Editing a minibinder against a cold shock domain-containing protein

The target is a cold shock domain-containing protein from a Paracoccaceae bacterium.

Target sequence: MTSNITHLSDQATRRTAGLVKWYDPVKGFGFFVDEESGADVLIPASALQAYGRQTLADDSWVEVFCVETSRGLQTREILVVEAPQTPFEDAVEGLSEAEYVSDEFRPARVKWFELDKGYGYAQVFGETRDCFFHVTALIRAGFRGVEEGEAILIRVAEGTKGPFAVEIAEWNAGASLCSEPFSSAKRVAA

Starting binder: NELELFFKRLEEMKILWEEVKESGDKEKTFKEFDKQMIKVLKELKSKELRKEFIKKMLDYANQ

In silico complex, binder last:
């Protein structure tokens, strides 16, 4: 019996799938919940980078090969990533009915955006909830688009479907927008 | 005819965008712009036309 080569090849990977619980691109890892068992499965940055992404939004669907380690289930290879299945109508309804609750721009990082969906998610620094944004906020701010991992500034409102960005601004405008309450004269460079 | 709707709505949204840029009450006009853009995207049944509409508006607003 050949012991060393066969032993390594016998360590099983298993195909599993589920919804992303959270992913923190600064810490470089996150978890999804295995649909069948309910167990948390680690998503390391290396697996995400090999797939071609820098981050994942909450409730994204993933399919992976995972391995069992002494510390739990760990993603070895990501096979599929699908955007969160937020119904377009629900996202749009929340945007149109929200009340403003903050005038402050807050630093955030884009977790996901696809042009054909017309919406995306960003995470405010220091918070765990993903904040929805619609493409109209990008249009109004003069963006041509955003990329995963891009730092932006957002004004957040609480909608019926969760937090969302009522306004987006470029990161390099943010030192003056974040550090002072505001003044229209101080924002002339828009 | 969905293609005719596409171009009609595109011209309407461009006009609305120009009004938004010149408005003294940006919060109100932003809400109206968003409302009308959302309405158009619901009216366009084709996924490809929705994507193209969004792209044309992003390009227009950035010129």

All structures here are computed, so read every effect on binding as a prediction, not a measurement.

1. What does E27K+F33V+I54M+A61G do to the starting binder, our first template? Its Phe33 rests on target Ile139 and Arg140, Ile54 on target Leu115 and Val135; Ala61 grazes target Ile139, and Glu27 has no lasting partner. The predicted effect is strongly negative. The mutant cannot be placed reliably, so the cause is uncertain, though shrinking Phe33 may cost hydrophobic packing.

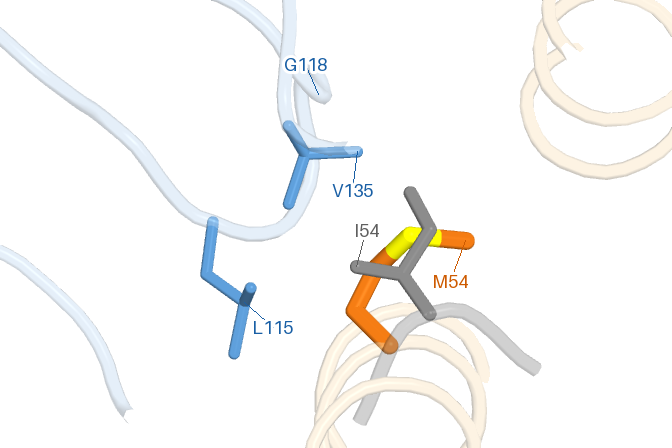
I54M beside target Leu115, Gly118 and Val135, with the old side chain gray, the new one orange and target residues blue. The close-ups each come from a single predicted structure, whose polar contacts are dashed; a bond that most other predictions lack is treated as absent in the text.

2. Binder Asn62, near the end of helix 3, hydrogen-bonds to the backbone of target Gly142 and Phe143 and touches Gly142 and Arg144. How does N62A fare? It is expected to help greatly and becomes the template. Alanine keeps only the Arg144 contact. Perhaps a small, helix-favoring residue fits this target loop better, and the hydrogen bonds never repaid the cost of shedding water.

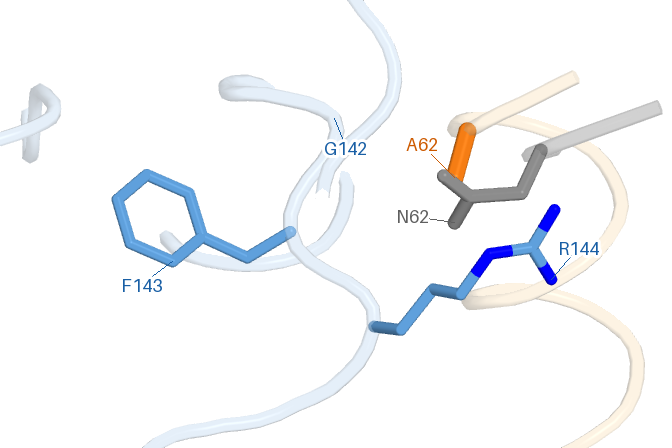
N62A with target Gly142, Phe143 and Arg144.

3. What about I38V+A62I? Binder Ile38, on helix 2, lies against target Phe88, Val92, Leu95 and His134, and Ala62 against target Arg144. The pair is expected to hurt badly. Val38 loses target Val92 and Leu95, Ile62 adds Gly142, and binder Leu58 leaves Val135 and Arg144. Thinner packing at 38 or crowding at 62 could be responsible.

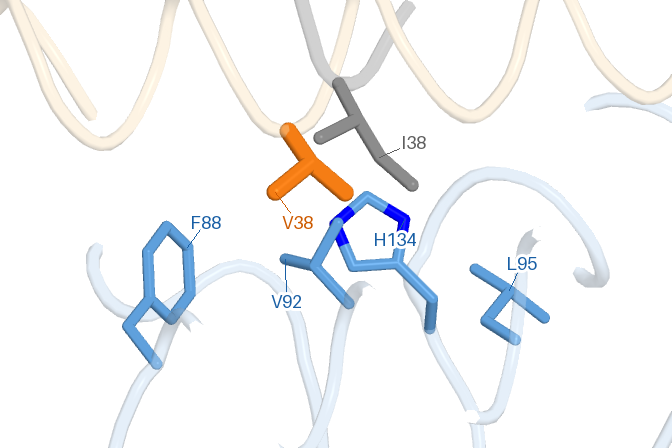
I38V with target Phe88, Val92, Leu95 and His134.

4. Binder Phe30, on helix 2, touches target Tyr100, Arg140 and Glu167. What follows from F30L? The predicted effect is negative. Leucine retains only Arg140 and the binder shifts, trading several contacts elsewhere. The broad aromatic ring probably spans this surface better.

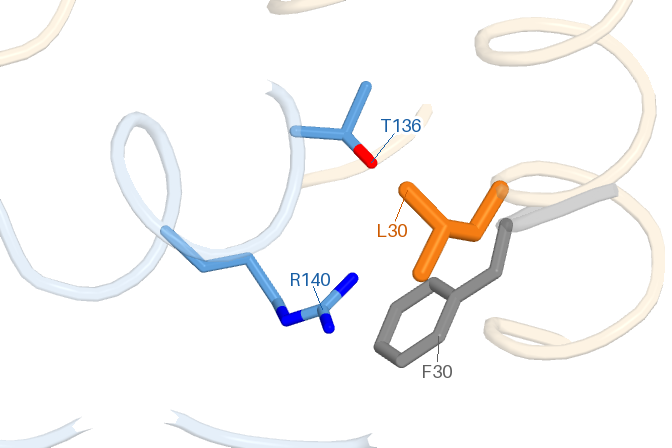
F30L with target Thr136 and Arg140, the old binder overlaid on the new pose.

5. How does I38M+K42R+D59L+A62R compare? Binder Ile38 covers the target patch around Val92, Lys42 touches target Phe88, Asp59 forms a salt bridge with target Arg144, and Ala62 rests on that arginine. These edits are expected to hurt. The binder moves, Met38 loses target Leu95, and the Arg144 bridge disappears. Arg62 hydrogen-bonds to the target's Gly142 backbone but puts positive charge near Arg144. Repulsion is plausible, though no edit is isolated.

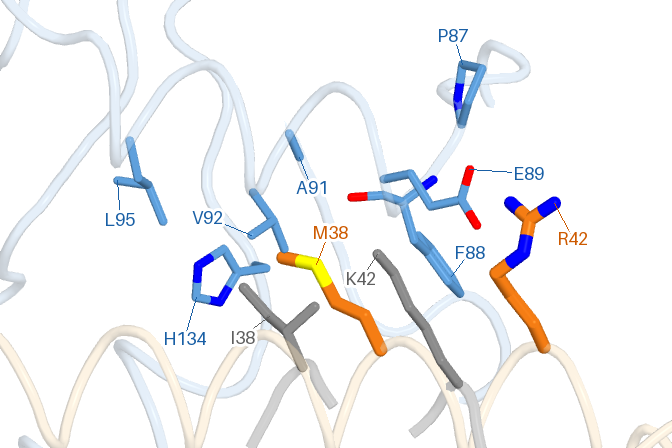
I38M and K42R with target Phe88, Glu89, Val92, Leu95 and His134.

6. Binder Lys51, on helix 3, leans on target Leu115 and Asp116. Does K51I matter? The prediction is essentially unchanged, and the template stays. Isoleucine touches the same residues, suggesting that the lysine's carbon chain matters more than its charge.

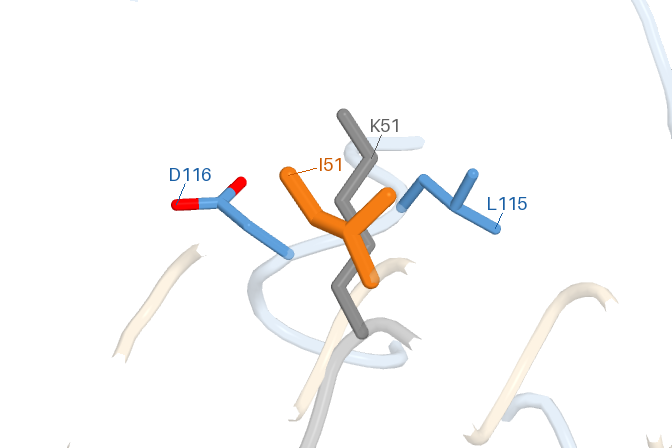
K51I with target Leu115 and Asp116.

7. Binder Leu41 only brushes target Phe88 and His134. What does L41Y bring? Its predicted effect is sharply negative. Tyrosine hydrogen-bonds to the backbone of target Asp116, while binder Lys47 loses its packing and salt bridge there. The larger ring may disturb the fit at this loop.

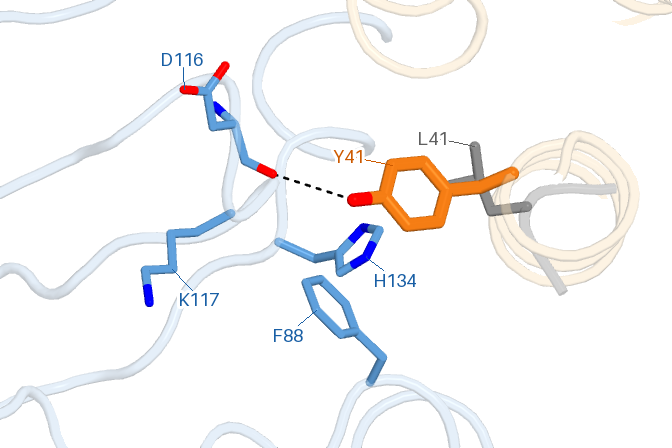
L41Y with target Phe88, Asp116, Lys117 and His134.

8. Where does D59S+Q63E lead? Binder Asp59 pairs with target Arg144, which the terminal Gln63 skims. The mutant is expected to hurt binding. Ser59 hardly reaches Arg144, and Glu63 finds no stable partner. Losing the salt bridge is a likely cause, as in mutant 5, but neither tests it alone.

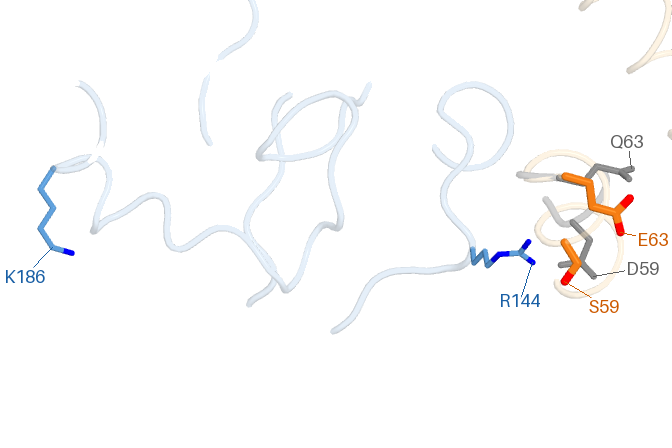
D59S and Q63E with target Arg144 and Lys186.

9. Binder Leu58, on helix 3, nestles among target Val135, Leu138, Ile139 and Arg144. What happens with L58A? The predicted effect is neutral, so leucine stays. Alanine makes only glancing contact with target Ile139, Phe143 and Arg144. The contacts do not explain why losing so much packing costs so little.

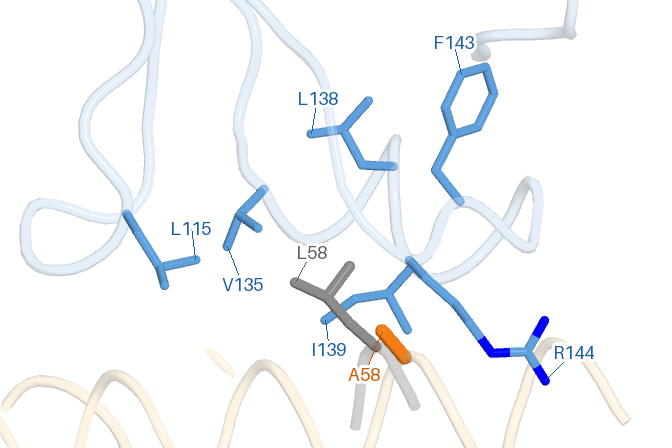
L58A with target Val135, Leu138, Ile139, Phe143 and Arg144.

10. What is the effect of K42S+A62N, given that binder Lys42 touches target Phe88 and Ala62 touches target Arg144? The prediction is negative. Ser42 loses contact, while Asn62 hydrogen-bonds to the target's Gly142 and Phe143 backbone and, through its own backbone, to Arg144. Mutant 2 points to asparagine as a liability, though Ser42 may contribute.

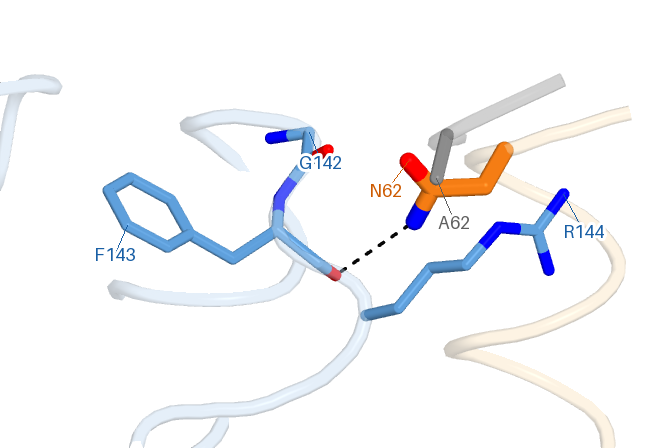
A62N with target Gly142, Phe143 and Arg144.

11. And K42R alone, replacing the binder lysine on target Phe88? It is expected neither to help nor to hurt, and is not kept. Arginine merely grazes target Val92, so the Phe88 contact seems dispensable.

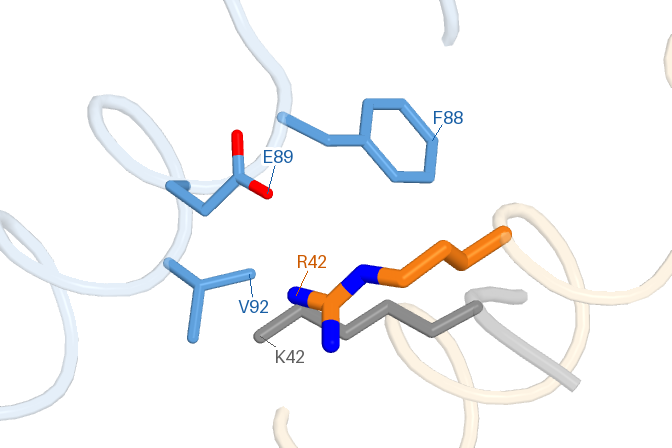
K42R with target Phe88, Glu89 and Val92.

12. Binder Asp34 hydrogen-bonds to target Tyr100 and Thr136 and forms a salt bridge with Arg140; binder Ala62 meets target Arg144. How does D34E+A62S do? The predicted effect is positive, and this becomes the template. Glu34 holds only Thr136, and Ser62 lightly touches the target's Gly142 loop. The binder shifts: its Glu27 now pairs with target Arg140, Trp17 gains target Ile139, and Phe30 gains target Thr136, while other contacts lapse. This reseating may explain the gain, but neither edit can claim it alone.

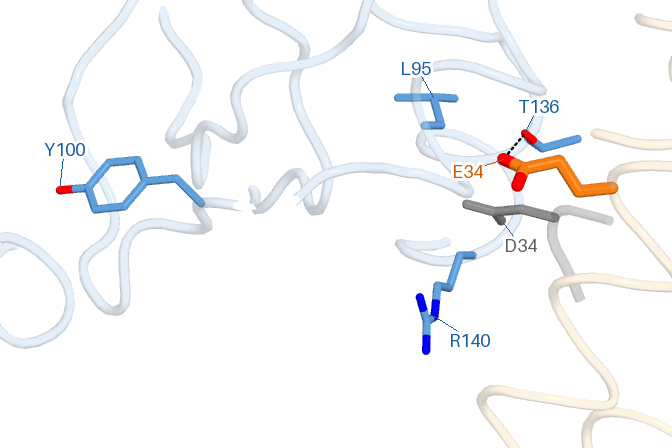
D34E with target Leu95, Tyr100, Thr136 and Arg140.

13. What comes of E52Q+I54S+K55R+S62A? Binder Glu52 and Lys55 have no regular partners, Ile54 sits on target Leu115 and Val135, and Ser62 skims target Gly142, Phe143 and Arg144. The set is expected to help and is carried forward. Ser54 hydrogen-bonds to the backbone of target Leu115, and Arg55 to that of target Arg144. Gln52 stays free, Ala62 rests on Arg144, and binder Met37 gains target His134 and Val135. The new bonds may anchor helix 3, though the credit cannot be divided.

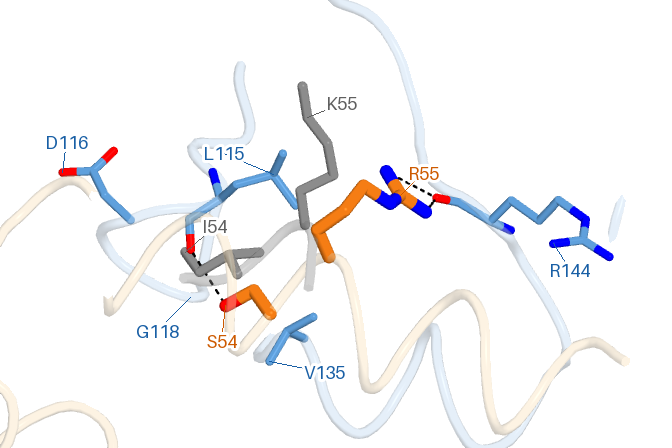
I54S and K55R with target Leu115, Asp116, Gly118, Val135 and Arg144.

14. Binder Glu27 now pairs with target Arg140, and Leu58 still occupies the target pocket by Val135, Leu138 and Ile139. What does E27D+L58Q do? It is expected to hurt severely. No dependable binding geometry emerges. Aspartate may be too short for the bridge, or glutamine too polar for the pocket.

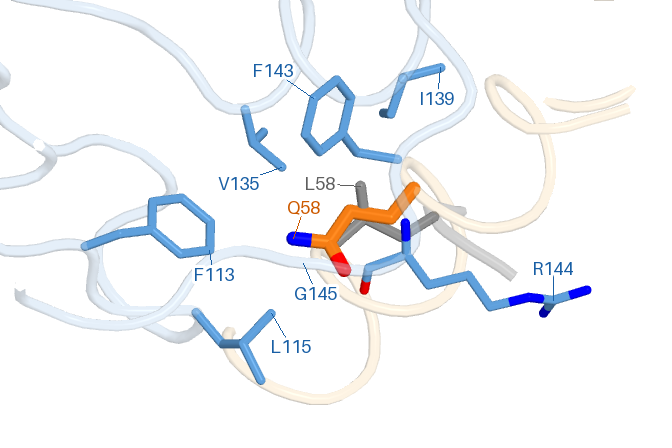
L58Q with target Val135, Ile139, Phe143 and Arg144, the mutant overlaid on the template's pose.

15. How does L58F fare in that same hydrophobic pocket? The predicted effect is strongly negative, and the binder's placement becomes uncertain. Since alanine was tolerated in an earlier template, the likeliest reading is too little room for a ring.

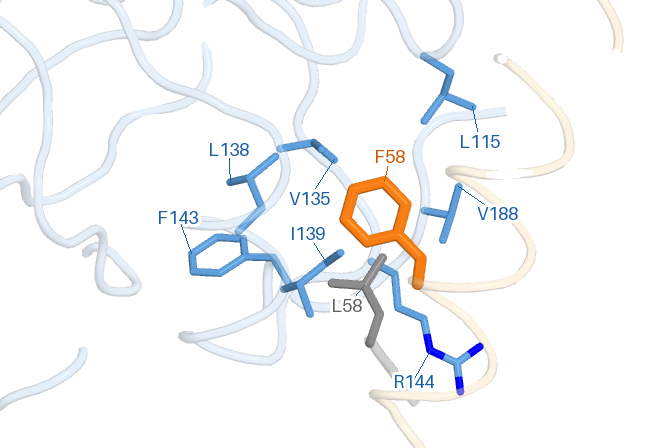
L58F with target Val135, Leu138, Ile139, Phe143 and Arg144.

16. What about E27Q+K47Y+M57S+Q63P? Binder Glu27 pairs with target Arg140, Lys47 touches target Asp116, and Met57 and Gln63 brush target Ile139 and Arg144, respectively. Together they are expected to hurt greatly. With no trustworthy model of the complex, the cause stays open; Gln27 cannot form the salt bridge, and Ser57 might weaken the binder's own helical packing.

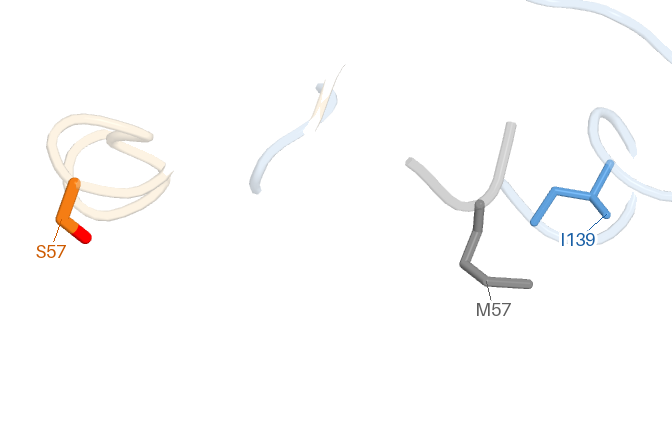
M57S with target Ile139, the mutant overlaid on the template's pose.

The best design is mutant 13, which differs from the start by D34E+E52Q+I54S+K55R+N62A. Its predicted binding is far better, and its interface is modeled with confidence.

Final binder: NELELFFKRLEEMKILWEEVKESGDKEKTFKEFEKQMIKVLKELKSKELRKQFSRKMLDYAAQ

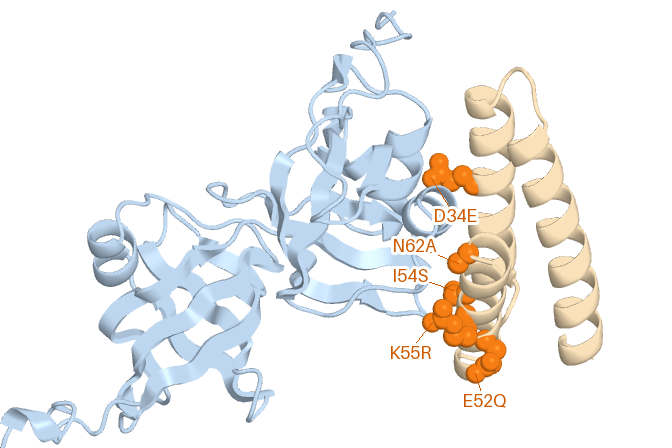
The final complex, with the target pale blue, the binder pale orange and side chains that differ from the start as orange spheres.

What does this target want? The predictions favor hydrophobic cover for its Val135–Arg140 helix, supplied by binder Trp17, Phe30, Phe33, Met37 and Leu58, with binder Ile38 on target Val92 and His134. Position 30 favors phenylalanine over leucine, while 58 accepts leucine or alanine. The clearest single gain comes from a small residue at binder position 62, beside the target's Gly142–Arg144 loop.

Around this core, the best model places binder Glu27 and Asp59 against target Arg140 and Arg144, Glu34 on target Thr136, and Ser54 and Arg55 against target backbone, although none is tested alone. Binder positions 42 and 51 tolerate arginine and isoleucine, respectively.

The predictions disfavor tyrosine at binder position 41, phenylalanine at 58 and asparagine at 62. More tentatively, avoid other large residues at 62, polar ones at 58, and removing the acids that face the target's arginines. An added hydrogen bond does not by itself predict tighter binding.